Design review of a minibinder against the GOLD domain of Aedes aegypti Protein real-time

The starting design was a three-helix minibinder of 63 residues: SKEEAVEDMEEVLRQLEGVAGEEEAIERAKSLIEALKEEPEPNIQIVVDFRFVVRGAERRLAR

Its target was the GOLD domain of Protein real-time: HHGLYKSVDLKPGQMFELVIKNTDPKSVLTWDIDVLKNDILFALYRTDKDLEQSFNDSFSSVFDNADMKEGVHYTRLEEKVRCKPKEGVQGSHEMATAGTYVLQWMCPPSCDGPAQLMYFHEILSSANYKGSMTSLQSGFSSNSLQSR

The predicted pose of the binder on its target:
């Protein structure tokens, strides 16, 4: 049991989004995605506008809820990635431009049923080579200590 | 600093070396640590690659 990954269940057409405000050039956003059931579409976006992660409507994006249009108010930074069960997806993006970045996971509307995923993300600062979480070491340290 | 990053990575490698079935990940992790030591300036991509190797092993162990 590893405590770093977070679990998300998504109904068809439902999405989960993380809003990251970046002011540190040369920081690197990393993600690690482990899909347990069905497929997930993953996308990374950027905007100059402020966004709040306060909406609970997971069937409309934070951009739609803010009445924003792709290509006008925000852009997709990479091609969407279809993440499949039993295939780990890892990626990174240097956040060279200040602004708001959005990680988006979506269960495609065409899915037969809900998708299940585990994810982890972190931002690595070039100044200290450590992420916003420093638990890389602890991922293995708990597996050998309970001998009696 | 680079020295602190290397120390952290070496500690994780010691833990990874105790994991059966992860010989390829162990060798990759060793190579990445050596590459970071040889860079005159720390290369954040090496650290990113190392974290991916370790997370891959952790995913397989969680099964």

All structures, and the effect of every mutation, were predicted by computation rather than measured.

Binder helix 3 lay across the target's strands, with V48 and F52 against target T30, and made salt bridges from R51 to target E122 and from R59 to target D32. Together with helix 1, it also covered a hydrophobic stretch formed by target Y129, L136 and F140. Each mutant was made from the incumbent, the best design up to that point.

1. Q15->V/L16->M/V48->Y had a detrimental effect on predicted affinity. Binder Q15 and L16 had rested against target F140, and V48 against target V28 and T30. The mutant could not be placed reliably, so its contacts were unknown. Tyrosine may have been too bulky for the valine's site on the strands, but the helix 1 mutations could equally have been responsible. The starting design remained the incumbent.

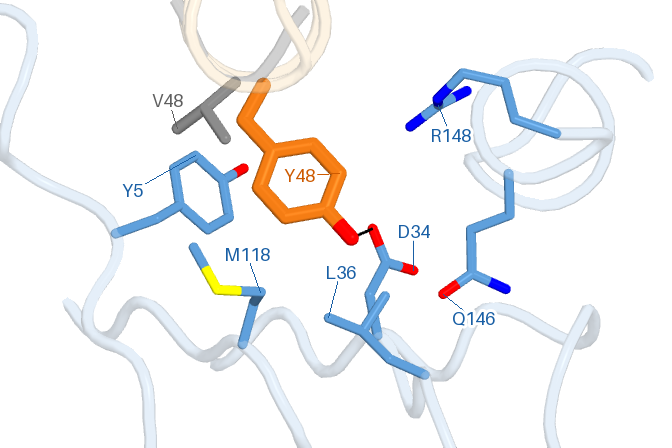
V48->Y is shown with the old binder laid onto the new pose, the old side chain gray, the new one orange and target residues, including Y5, D34 and M118, blue. These views use one predicted model apiece and draw its polar contacts as dashes; the discussion ignores those that don't recur across predictions.

2. Computationally, the binder carrying G18->E/R51->K/E58->M bound more favorably than the incumbent, and replaced it. Binder K51 kept the salt bridge to target E122 and added hydrogen bonds to target S135 and the S132 backbone. Binder M58 lay against target G139 as well as F140, while position 18 had no stable contact before or after. Lysine plausibly fitted its polar site better, and methionine may have suited an aromatic neighbor better than a carboxylate did, but their contributions were not separated.

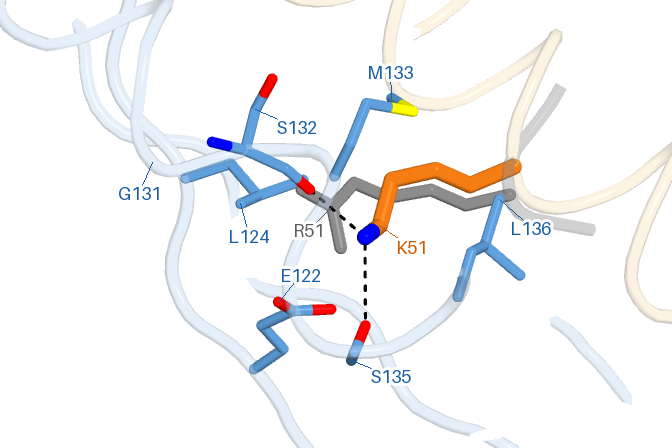
R51->K is shown with target E122, S132, S135 and L136.

3. V19->L/I44->N/M58->N greatly weakened predicted binding and was discarded. Binder I44 had nestled among target V28, L124 and Y129, and M58 had covered target F140, whereas V19 only grazed target L145. No trustworthy pose emerged for the mutant. Placing polar amides at hydrophobic contacts near both ends of helix 3 was the likeliest cause.

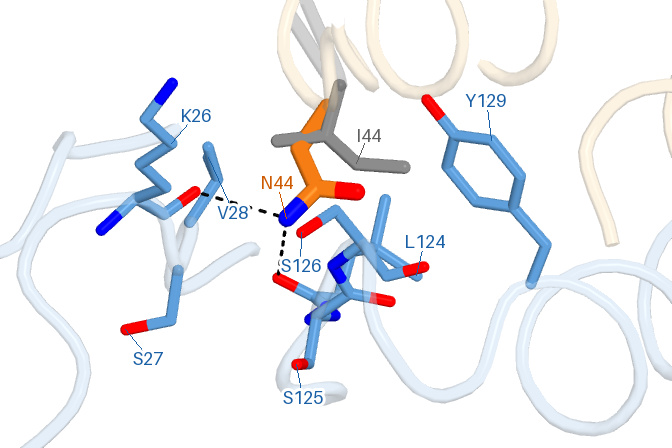
I44->N is shown with target V28, L124, S126 and Y129.

4. Relative to the incumbent, A5->Y/V19->Y/L36->Q seemed to leave modelled complex formation unaffected. Binder Y5 extended beyond target Y129 to K130 and M133, and binder Y19 reached target F140 and hydrogen-bonded to target S144. Binder Q36 gave up the leucine's contact with target Y129. Gains and losses may have cancelled, or the added contacts may have been worth little. None of the mutations was kept.

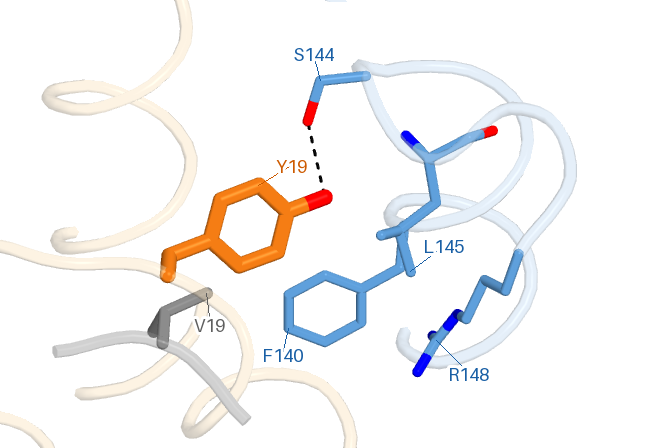
V19->Y is shown with target F140, S144, L145 and R148.

5. When E22->D was introduced, predicted binding held steady, and the incumbent stayed. Neither acid made a lasting contact with the target from this binder loop. A few contacts shifted elsewhere, but the result was consistent with shortening a side chain outside the interface while keeping its charge.

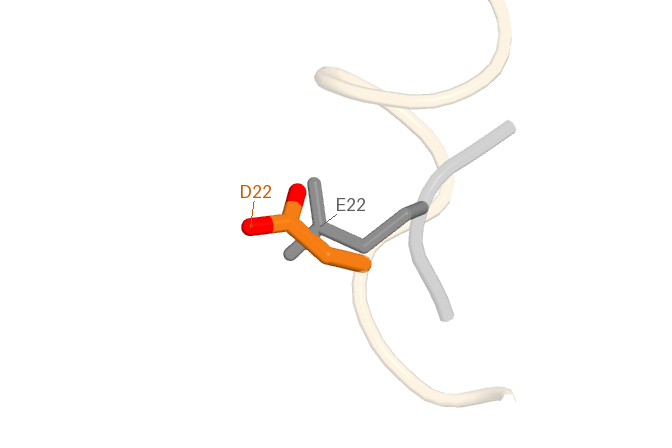
E22->D is shown with no target residue near enough to draw.

6. The expected effect of K2->T/N43->L/V54->L on affinity was detrimental, and the mutant was dropped. Binder T2 lost the lysine's contact with target Y129, and binder L43 leaned on that tyrosine where N43 had made a backbone hydrogen bond to it. Binder L54 met target L136 and F140 just as valine had. The disturbance around target Y129 offered one explanation, although crowding by the larger L54 could not be excluded.

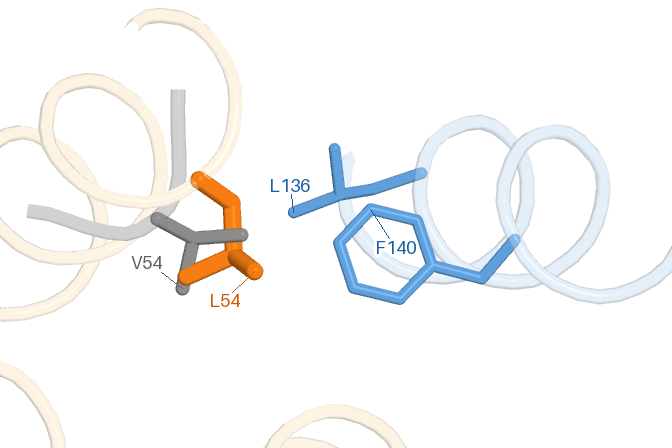
V54->L is shown with target L136 and F140.

7. Computationally, the binder carrying V12->W/Q15->L/M58->Y bound less favorably than the incumbent and was set aside. Binder W12 added target M133 to the valine's partners, L15 stayed on target F140, and Y58 left target G139 while reaching target L4, Y5 and L136. Meanwhile binder D8 and M9 came away from target M133. The large rings may have displaced existing packing, though neither was tested alone.

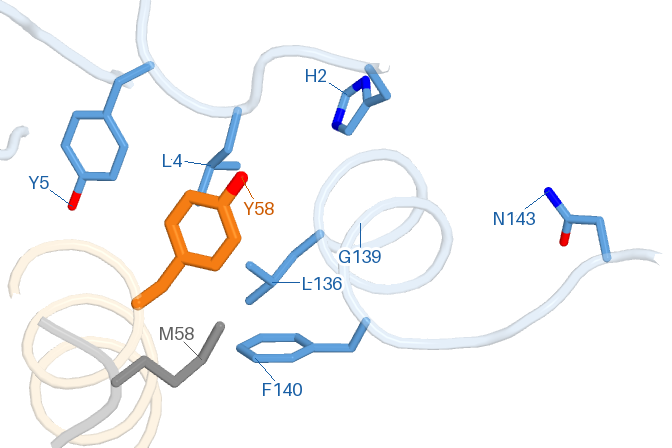
M58->Y is shown with target L4, Y5, L136 and F140.

8. E3->D/A20->S/F52->L strengthened predicted binding, and all three mutations were carried forward. Binder positions 3 and 20 had no stable target contact in either form. F52 had spread over target T30, Q90, G91 and S92, whereas L52 touched only Q90 and kept the backbone hydrogen bond to it. As the only interface mutation, it was the likeliest contributor. A smaller side chain perhaps let helix 3 settle better on the strands, where binder R55 gained a hydrogen bond to target T30.

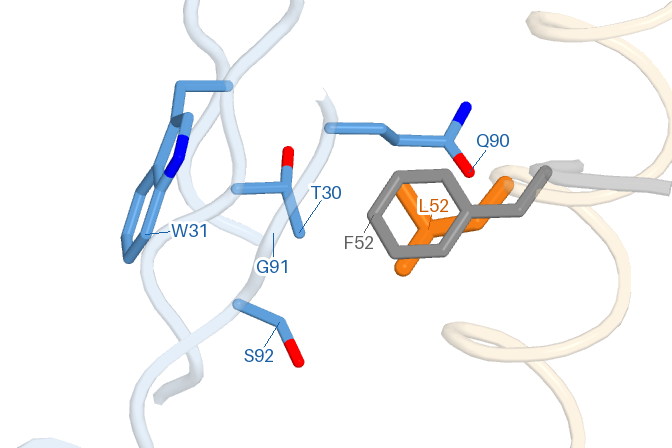
F52->L is shown with target T30, Q90, G91 and S92.

9. Relative to the new incumbent, L52->Q seemed to disfavor complex formation in the model and was not kept. Glutamine preserved the contacts with target Q90 and added a hydrogen bond to the target G91 backbone, but binder N43 and I44 lost their backbone hydrogen bonds to target Y129. The new bond probably did not repay the cost of taking a polar amide out of water.

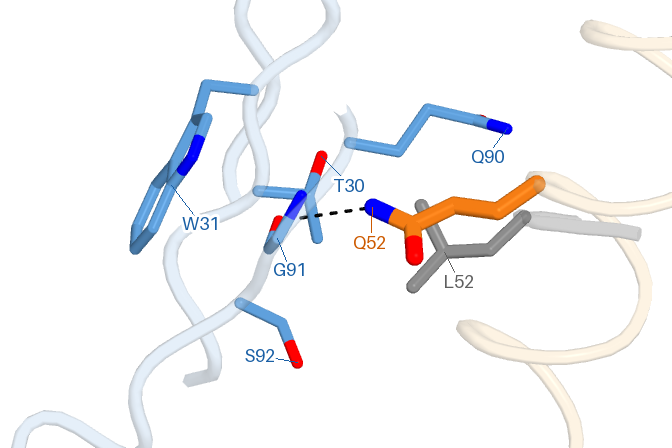
L52->Q is shown with target T30, Q90 and G91.

10. When Q15->E/K51->L/A62->S was introduced, predicted binding declined, leaving the incumbent in place. Binder L51 still touched target S132, M133 and L136, but could form neither the salt bridge to target E122 nor the lysine's hydrogen bonds. Binder E15 remained on target F140, and S62 lost the alanine's contact with target H1. Removing the lysine's polar network was the most plausible cause, though it was not isolated.

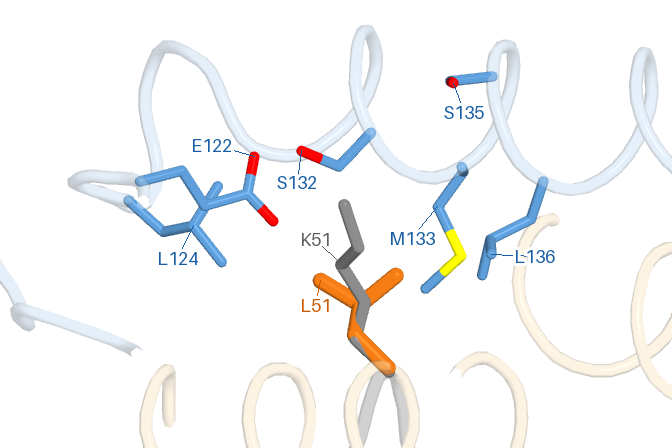
K51->L is shown with target E122, S132, M133 and S135.

11. R59->Y had a strongly detrimental effect on computed affinity and was rejected. Arginine had paired with target D32 while lying against target D34 and G88. Tyrosine hydrogen-bonded to D34 and touched target H2, Y5 and M118, but the salt bridge was gone, as were contacts with target Y129 at the other end of helix 3. This single mutation suggested that a positive charge beside the two aspartates helped hold the whole helix in position.

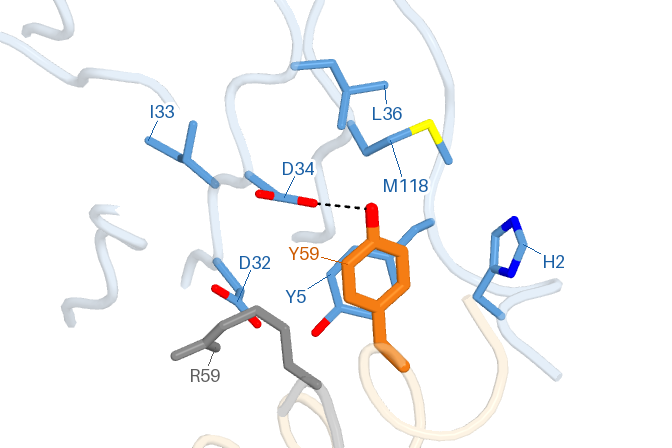
R59->Y is shown with target Y5, D32, D34 and M118.

12. Computationally, the binder carrying A5->M/E18->Q/V47->L bound comparably to the incumbent, which was retained. Binder M5 and L47 both stayed on target Y129, extending to target S126 and M133 respectively, while position 18 remained uninvolved. Binder D8 and M9 lost touch with target M133. The region appeared to accept larger hydrophobic residues by redistributing its contacts, with no net benefit.

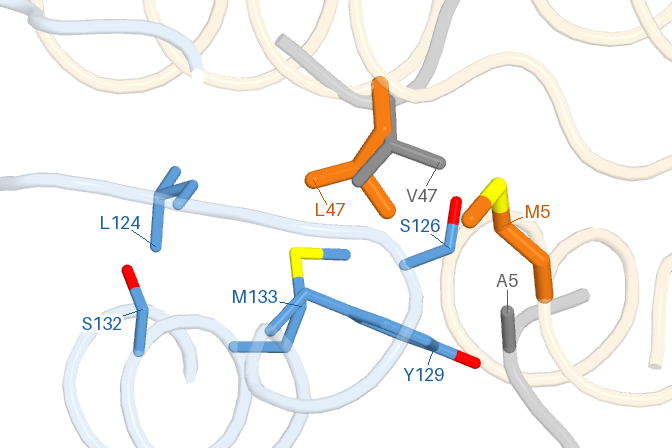
V47->L and A5->M are shown with target S126, Y129 and M133.

13. V12->N/L52->T/A62->N sharply weakened predicted binding and went no further. Binder N12 kept target L136 but lost target Q137. Binder T52 retained only the backbone hydrogen bond to target Q90, and position 62 traded target H1 for a hydrogen bond to target S144. An amide against leucine and the loss of packing on the strands could both have contributed.

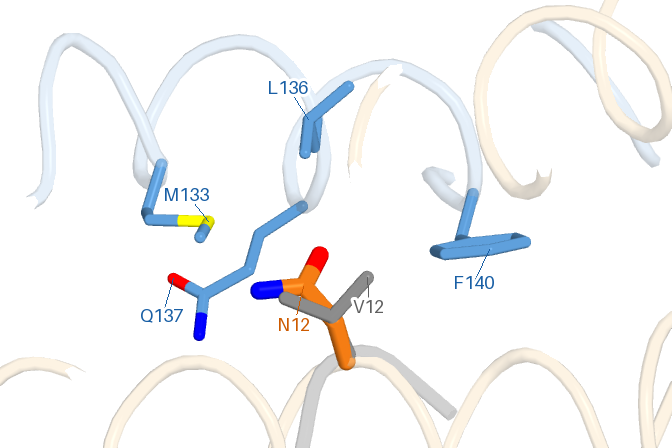
V12->N is shown with target M133, L136, Q137 and F140.

14. Relative to the incumbent, M58->N appeared to disfavor modelled complex formation, so methionine stayed. It had touched target H2, L136, G139 and F140. Asparagine hydrogen-bonded to target N143 and the G139 backbone but no longer reached L136 or F140. Hydrophobic coverage therefore seemed more valuable here than hydrogen bonds, which may also explain part of the loss in mutant 3.

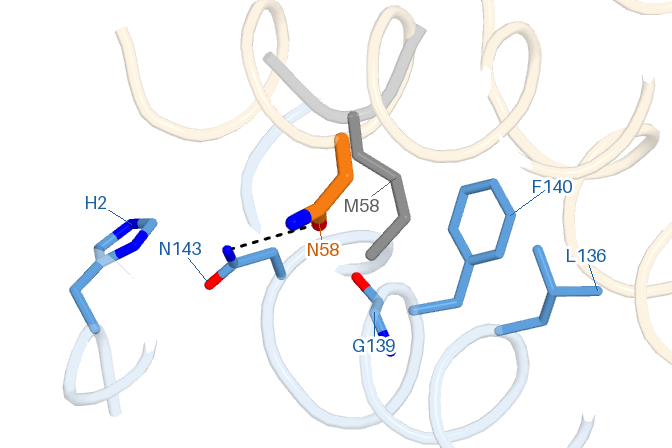
M58->N is shown with target L136, G139, F140 and N143.

15. When S1->V/R59->S/R63->Y was introduced, predicted binding fell steeply, and the incumbent stood. Binder S59 lost the salt bridge to target D32 and merely brushed target H1 and D34. Binder Y63 hydrogen-bonded to those two residues, where R63 had hardly met the target, and position 1 made little contact in either form. Read alongside mutant 11, the result pointed to the loss of R59.

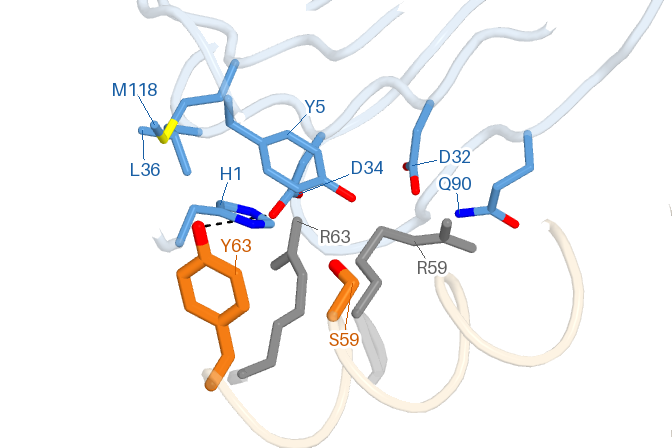
R63->Y and R59->S are shown with target H1, D32, D34 and L36.

16. The predicted effect of L52->I on affinity was beneficial, and this mutant became the incumbent. Isoleucine kept the packing and backbone hydrogen bond with target Q90 and also reached target G91. Nearby, binder Q45 regained a hydrogen bond to target S92 and V48 returned to target T30. Since the two side chains are isomers, shape was the likely reason, with branching nearer the backbone fitting better against the strand.

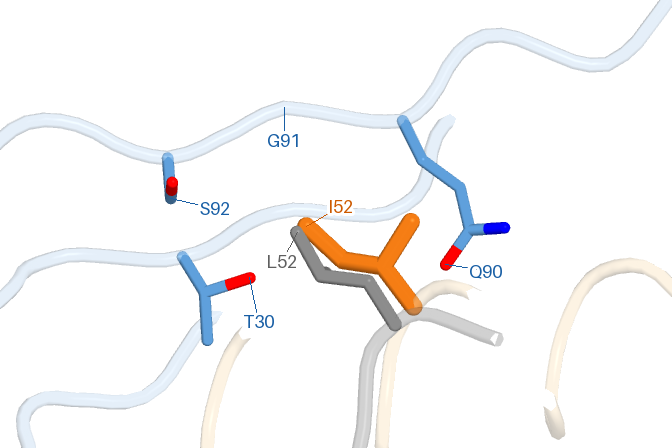
L52->I is shown with target T30, Q90, G91 and S92.

Mutant 16 was the best design overall. It carried E3->D/G18->E/A20->S/R51->K/F52->I/E58->M, had a confidently modelled interface and was predicted to bind far better than the start. The mutations at positions 3, 18 and 20 made no stable target contact and may have been passengers.

Its sequence was: SKDEAVEDMEEVLRQLEEVSGEEEAIERAKSLIEALKEEPEPNIQIVVDFKIVVRGAMRRLAR

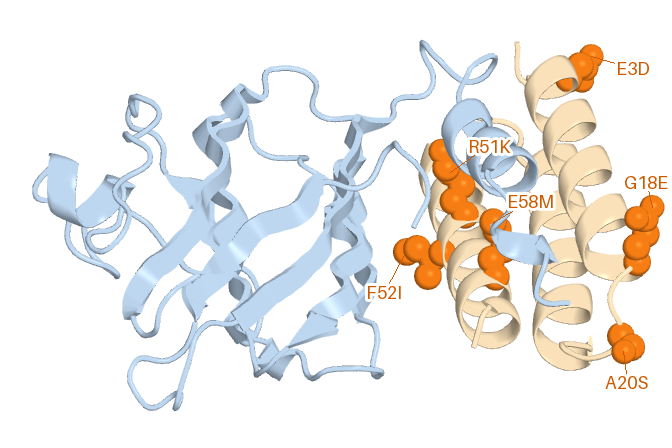
The final complex is shown with the target pale blue, the binder pale orange and the side chains that differ from the start as orange spheres.

The predictions favored a binder whose helix 3 presented two positive charges among medium-sized hydrophobic side chains. The clearest need was arginine at 59, facing target D32, since both mutants lacking it fared far worse. Lysine at 51 suited target E122, S132 and S135, although it was only varied alongside other mutations. Position 52 did best with isoleucine against target Q90 and G91, and position 58 with methionine against target G139 and F140. Less direct evidence supported keeping binder V12, I44 and V48 nonpolar and near their original size.

The predictions argued against removing either positive charge and against polar residues at 52 and 58, even those that formed new hydrogen bonds. No mutant that introduced an aromatic ring improved predicted binding, so filling the existing sites with well-fitting side chains looked more useful than reaching for additional surface.